# Mutating a minibinder against an LpdD-like domain

The target is a bacterial protein containing an LpdD-like chaperone-like domain. The site of interest spans helical residues, a strand and nearby loops, including the chain's C-terminal tail. Every structure and binding effect here is computed rather than measured.

Target: MKRFPIKISKGRFKIEGLVQEIGQDILVSIWGGTHPHIGAVGIAIPRPSLRNPKKWSATSSNFTFVGHKEDTLVKNISEKLAAQLKRNVVVTAGVHWDGMTSREIKTIRNLAQKISDQILKKILLPHR

Starting binder, 63 residues: SKLDYYMYLLRKEAGMTEEEEKKLYKFFKEEGLSKDEQAELARKIFESYEDHGTNEVLKLFVN

Backbone model:
């Protein structure tokens, strides 16, 4: 079983996480901000695209805890990882900084996208 | 070799450019990958290719 931490930052925004390979399945937890928590969970399975069967996509479901808004974040990360790795993926995310502007929310979303790329890269590299 | 096979497939069938190929070999060297490790990564990149699209996984290693 492989387990590794992940971390990305820009300015005052730091997002951390933990990735665990559990057999063929992947479990990811992501957190950041002044009040780390779990705001949402996304679950994705890979599938061939109906429009182009040589292309892969993912079917996902997500749950957002009351008062939290990380549903889009966990959806996007889980679907990308599942489609690209062709594996089942579960993602939890909880990120919060008080008083975030719309620009700062976009910045956090972009950091979360980059952390997905970091995860893909680490999983695809051979074990060393 | 298995590496040569998959690098050929990436160039011929998966849209990898000559410039991207050079960058991928540079990545292999920078990471200190053995020939077997290079072949395994090249295989994974090739198997991620989807017709008519950019190879999104290749971009992780050559950008």
């Amino acid at each position: 079983m492989k387990r590794f931490p992940i971390k990305i930052s820009k300015g005052r925004f730091k997002i951390e996480g933990l990735v665990q390979e559990i057999g063929q399945d992947i479990l990811v937890s992501i957190w950041g901000g002044t009040h780390p928590h779990i705001g949402a969970v996304g679950i994705a399975i890979p599938r061939p695209s109906l429009r182009n069967p040589k292309k892969w996509s993912a079917t996902s479901s997500n749950f957002t805890f009351v008062g939290h808004k990380e549903d889009t974040l966990v959806k996007n990360i889980s679907e990308k990882l599942a489609a690209q790795l062709k594996r089942n993926v579960v993602v939890t995310a909880g990120v919060h900084w008080d008083g975030m502007t719309s620009r700062e929310i976009k910045t956090i979303r972009n950091l979360a996208q980059k952390i997905s790329d970091q995860i893909l890269k680490k999983i695809l590299l051979p074990h060393r | 070799s298995k590496l040569d096979y998959y690098m050929y497939l990436l160039r011929k069938e998966a849209g990898m450019t000559e410039e991207e190929e050079k960058k991928l070999y540079k990545f292999f060297k920078e990471e200190g990958l053995s020939k077997d490790e290079q072949a395994e990564l090249a295989r994974k990149i090739f198997e991620s290719y989807e017709d008519h699209g950019t190879n999104e996984v290749l971009k992780l290693f050559v950008n």

Mutations are always in the binder, and each mutant is built on and compared with the best design so far.

## 1. E37M+L60K

The starting binder has no reliable placement, so E37 (helix 3) and L60 (helix 4) have no assignable partners. Does E37M+L60K bind more tightly?

No, predicted binding is weaker. The mutant is also unplaced, so contacts cannot say why.

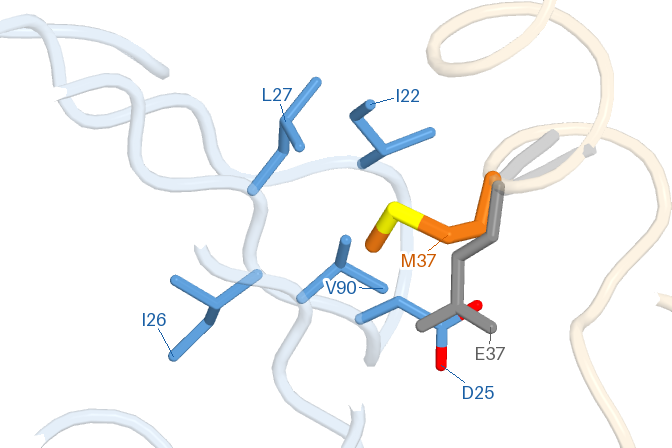
E37M near target I22, D25 and L27, with the old binder overlaid on the new pose (old side chain gray, new orange, target blue). These views use one predicted model apiece and draw its polar contacts as dashes; the text counts only contacts that most of the models share.

## 2. E31G+K44L

E31 (helix 2) and K44 (helix 3) likewise lack known partners. Does E31G+K44L compromise binding?

Yes, in the prediction it does. The pose stays uncertain. Glycine can destabilize helices, but neither mutation is tested alone on this background.

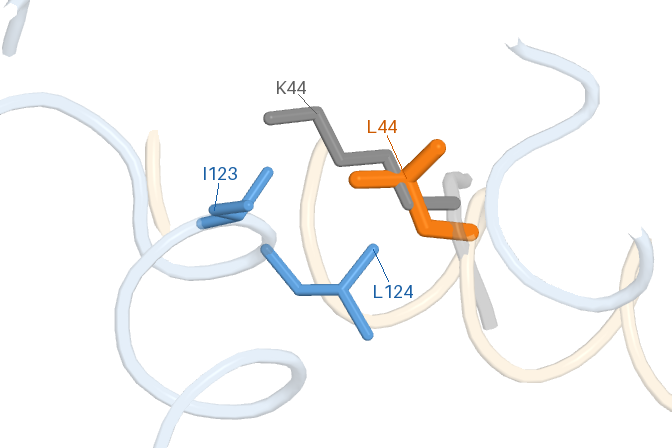
K44L with target I123 and L124.

## 3. E31A+F61R

Neither E31 nor F61 (helix 4) has an established contact. Does E31A+F61R hold the target more tightly?

No, it is predicted to bind less tightly. No dependable interface emerges to explain the drop.

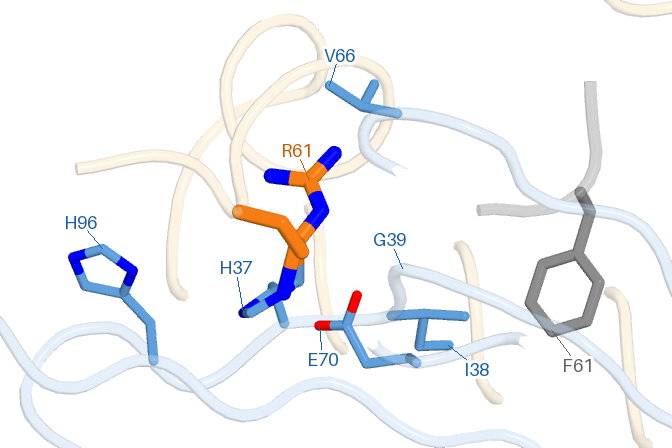
F61R near target H37, E70 and H96, with the old binder overlaid on the new pose.

## 4. E50L

E50 lies in helix 3, its partners unknown. Should we expect E50L to boost binding?

Yes, a large boost is predicted, and E50L is carried forward. The binder now has a defined pose, with the L50 backbone hydrogen-bonded to target K55. That bond does not require leucine, so it leaves the gain unexplained. Leucine may instead stabilize the helix.

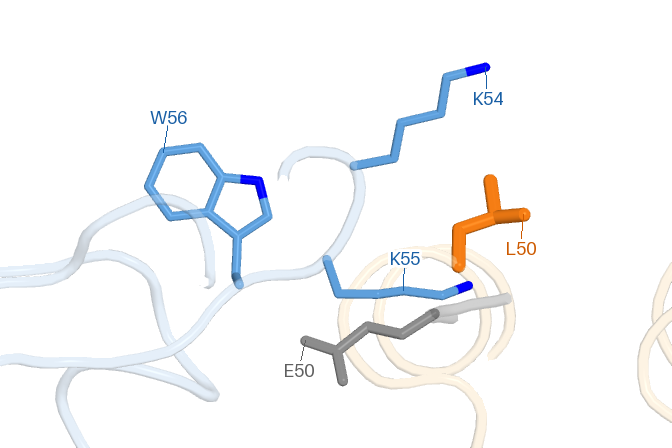
E50L with target K54, K55 and W56.

## 5. H52N

H52, in helix 3, hydrogen-bonds to the backbone of target W56 and A83 and rests against both, as well as Q84. Would H52N be an upgrade?

No, it is a large predicted downgrade. N52 makes only a hydrogen bond to target Q84, while binder S48 and L50 lose theirs. Histidine's ring probably supplies reach and packing that the smaller amide cannot.

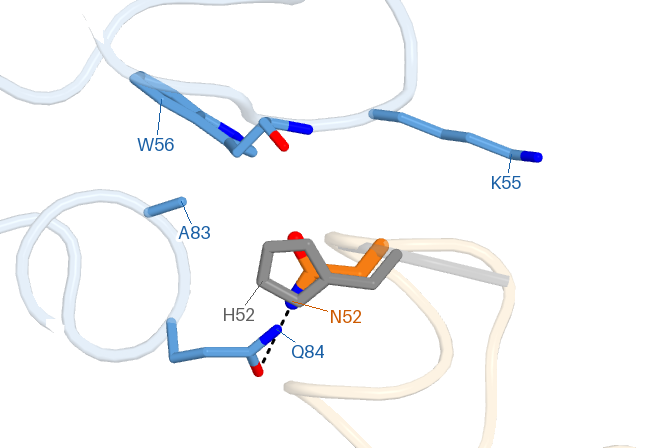
H52N with target K55, W56, A83 and Q84.

## 6. Y49Q+E56A

Y49 (helix 3) grazes target K55. E56 (helix 4) forms a salt bridge with target K80 and a hydrogen bond with Q84, but sits near the like-charged D117. Does Y49Q+E56A bind better or worse?

Much worse, by prediction. Neither new residue keeps a stable contact, and binder L50 loses its hydrogen bond. Removing E56's polar links is a plausible cause, though Y49Q may contribute.

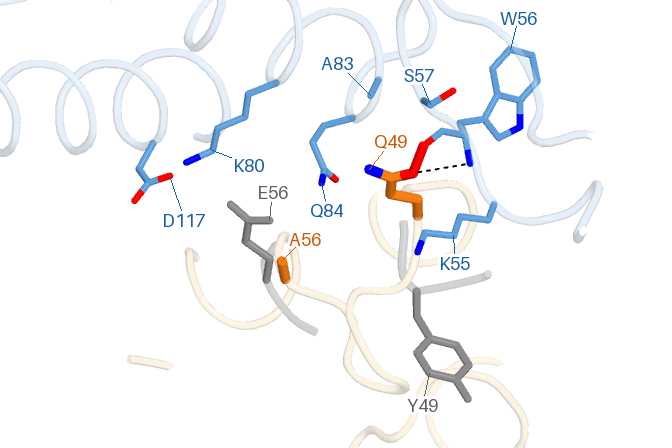
Y49Q+E56A with target K55, K80, Q84 and D117.

## 7. E31W+D51W

E31 only brushes target L125. D51 (helix 3) shares a backbone hydrogen bond with target W56, lies against W56 and K86, and forms a salt bridge with K86. Does E31W+D51W tighten binding?

No, predicted binding is far weaker, and the pose becomes unreliable. Tryptophan at 51 removes the charge and may crowd the site, but the two mutations cannot be separated.

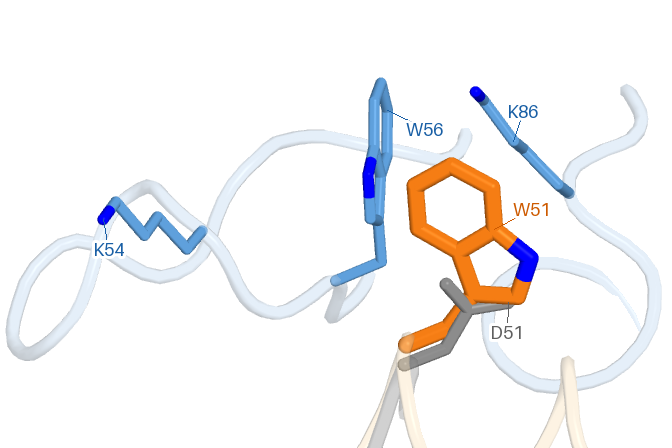
D51W with target K54, W56 and K86.

## 8. E56K

E56 links to target K80 and Q84, close to D117. Does reversing its charge with E56K compromise binding?

Yes, modelled binding suffers. K56 finds no lasting partner, not even target D117. It gives up both polar links and may be repelled by target K80.

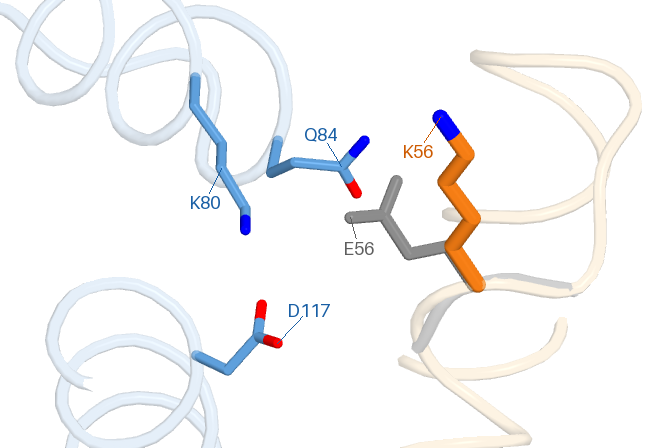
E56K with target K80, Q84 and D117.

## 9. E31M+E56I

E31 skims target L125, while E56 engages K80 and Q84. Does E31M+E56I bind more tightly?

No, the prediction is much weaker binding. M31 only grazes target L125 and R128, I56 only grazes Q84, and binder L50's hydrogen bond disappears. Hydrophobicity alone seems a poor substitute for polar links at 56, although E31M may share the blame.

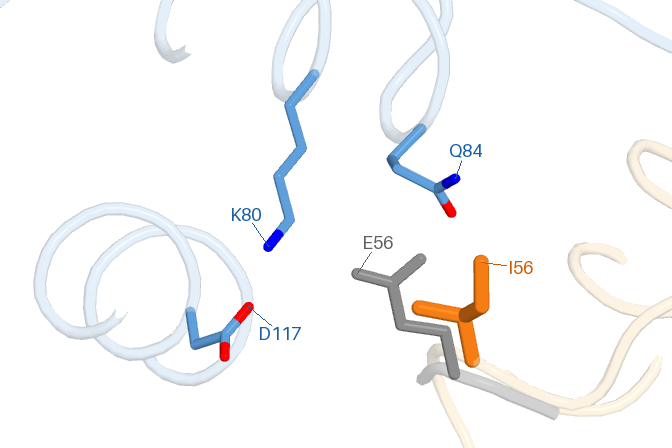
E56I with target K80, Q84 and D117.

## 10. D51A

D51 meets target W56 through backbone bonding and packing, and K86 through packing and a salt bridge. Should we expect a boost from D51A?

No, expect a steep decline. A51 keeps the contacts with target W56 but loses K86, and binder L50's hydrogen bond goes too. This single mutation suggests that pairing with K86 matters, consistent with the D51W mutant.

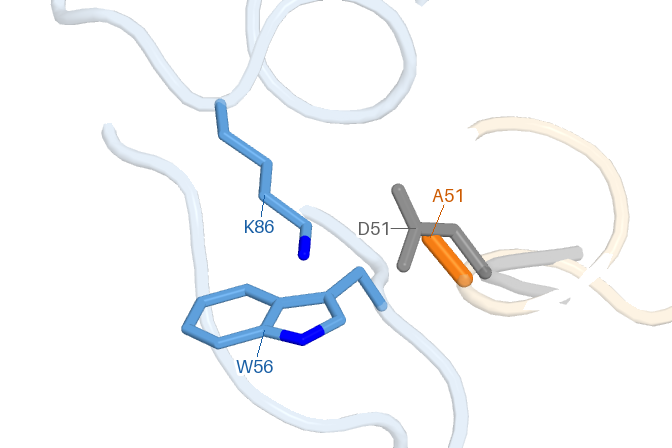
D51A with target W56 and K86.

## 11. V57L+L60Q

In helix 4, V57 rests on target L124. L60 lies against target D117 and L120, and its backbone hydrogen-bonds to K121. Would swapping in V57L+L60Q be an upgrade?

No, it is a major predicted downgrade, with no trustworthy pose. Polar glutamine may suit this greasy patch poorly, or the larger leucine may overfill position 57.

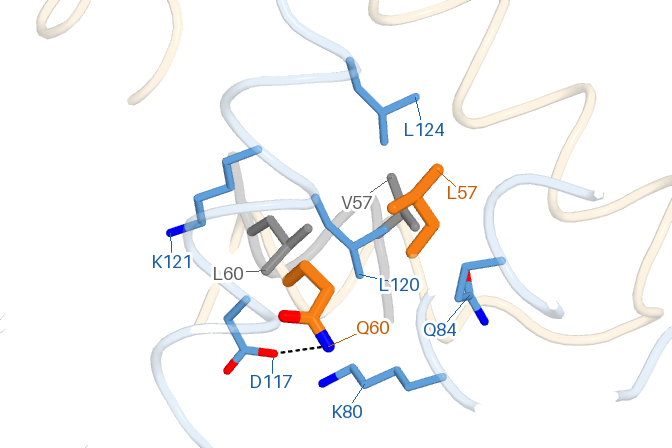
V57L+L60Q with target D117, L120, K121 and L124.

## 12. K44L

K44 lies along target L124 and hydrogen-bonds to its backbone. Is K44L alone better or worse?

Worse: predicted binding drops sharply. L44 makes only slight contact with target L124, and binder E40 comes away from target P126. Lysine probably does two jobs, packing with its carbon chain and bonding with its amine.

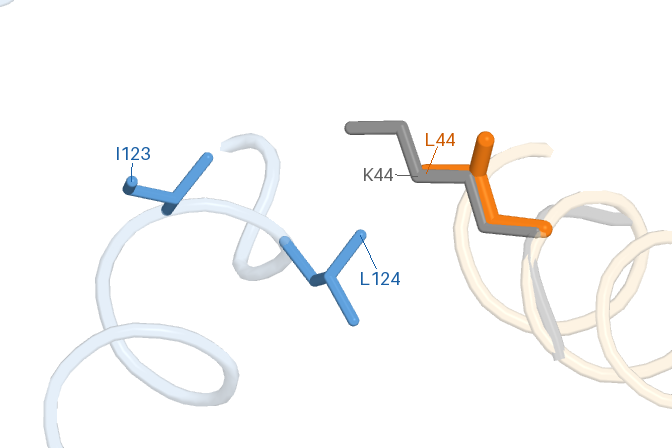
K44L with target I123 and L124.

## 13. K44Y

K44 holds target L124 by both packing and a hydrogen bond. Does K44Y bind more tightly?

No, computed binding is far weaker, and the binder can no longer be placed reliably. Tyrosine can donate a hydrogen bond, but its rigid ring presumably cannot reproduce lysine's flexible reach.

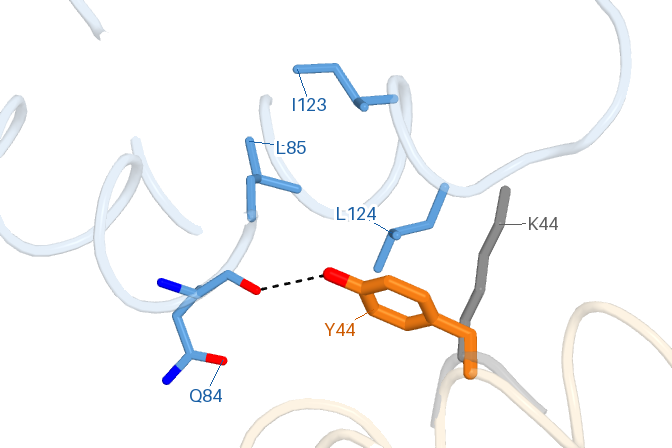
K44Y with target Q84, L85, I123 and L124.

## 14. F27L+E56Y

F27 (helix 2) sits against target K121 and L125. E56 bonds to target K80 and Q84, near D117. Does F27L+E56Y compromise binding?

It doesn't. Predicted binding strengthens greatly, and both mutations are carried forward. Y56 lies against target K80, Q84 and L120 and hydrogen-bonds to D117. L27 has no persistent target contact, but binder E31 and L33 now settle against target L125 and P126, respectively.

Tyrosine plausibly replaces a charge repulsion with a hydrogen bond while adding packing, which alanine, lysine and isoleucine did not achieve. The smaller L27 may also make room for the target's tail, so neither mutation gets sole credit.

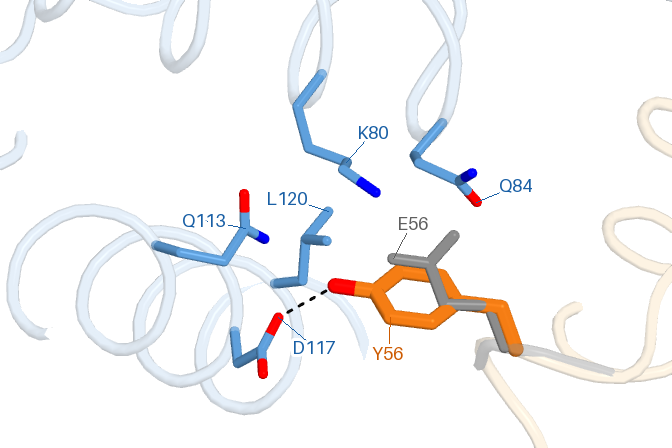
E56Y with target K80, Q84, D117 and L120.

## 15. S48L

S48, in helix 3, hydrogen-bonds to target Q84. Does S48L grip the target more tightly?

No, far less tightly in the model. L48 trades that bond for packing against target Q84 and L124. Binder Y56 gains a hydrogen bond to target K80 but loses its packing with Q84 and L120, suggesting that leucine's bulk displaces it.

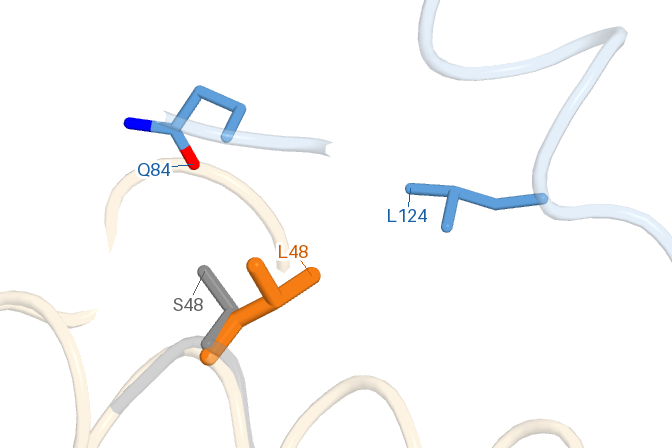
S48L with target Q84 and L124.

## 16. L33V+L41N

L33, in a loop, and L41, in helix 3, both rest on target P126. Should we expect L33V+L41N to boost binding?

No, expect a large decline, along with an uncertain pose. Shortening one leucine and making the other polar probably spoils the hydrophobic seat for the proline, though their separate effects are unknown.

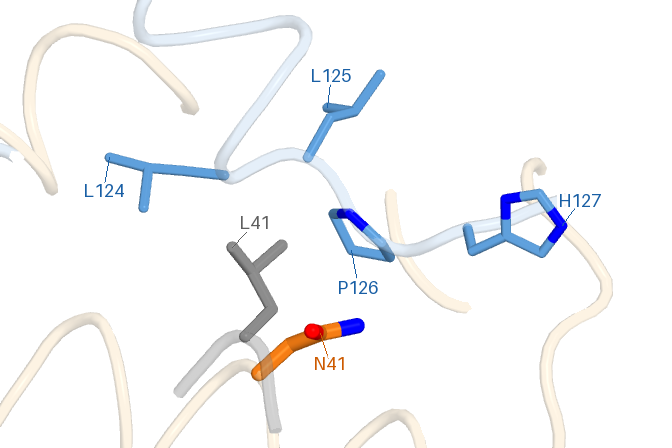
L41N with target L124, L125, P126 and H127.

## What does this target want from a binder?

The best design overall is mutant 14, carrying F27L+E50L+E56Y. It has a confidently modelled interface and is predicted to bind far better than the start.

Final binder: SKLDYYMYLLRKEAGMTEEEEKKLYKLFKEEGLSKDEQAELARKIFESYLDHGTNYVLKLFVN

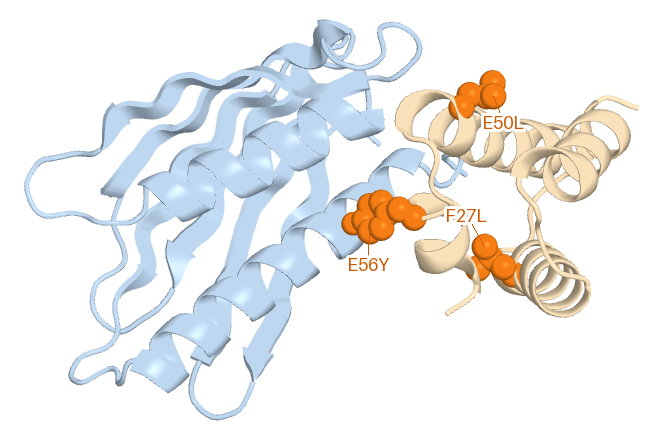
The final complex, with the target pale blue, the binder pale orange and side chains that differ from the start as orange spheres.

The predictions favor precise polar anchors on binder helix 3. These are a long, flexible K44 reaching the target's L124 backbone, a small S48 bonding to Q84, an acidic D51 pairing with K86, and the H52 ring meeting W56 and A83. Leucine is preferred to glutamate at binder position 50, for reasons the contacts leave open.

Alongside L27, they favor tyrosine at binder position 56, combining packing with a hydrogen bond to target D117. Binder V57, L60 and F61 cover the patch around target L120, K121, L124 and L125. Binder L33 and L41 cradle target P126 with E37 and E40, while E31 meets target L125 and R128. These supporting positions were changed only in pairs or not at all, so their individual importance is less certain.

The predictions argue against replacing the polar anchors with hydrophobic residues, shrinking H52, adding bulk at 48 or placing lysine at 56. More tentatively, they disfavor polar replacements for binder L41 and L60.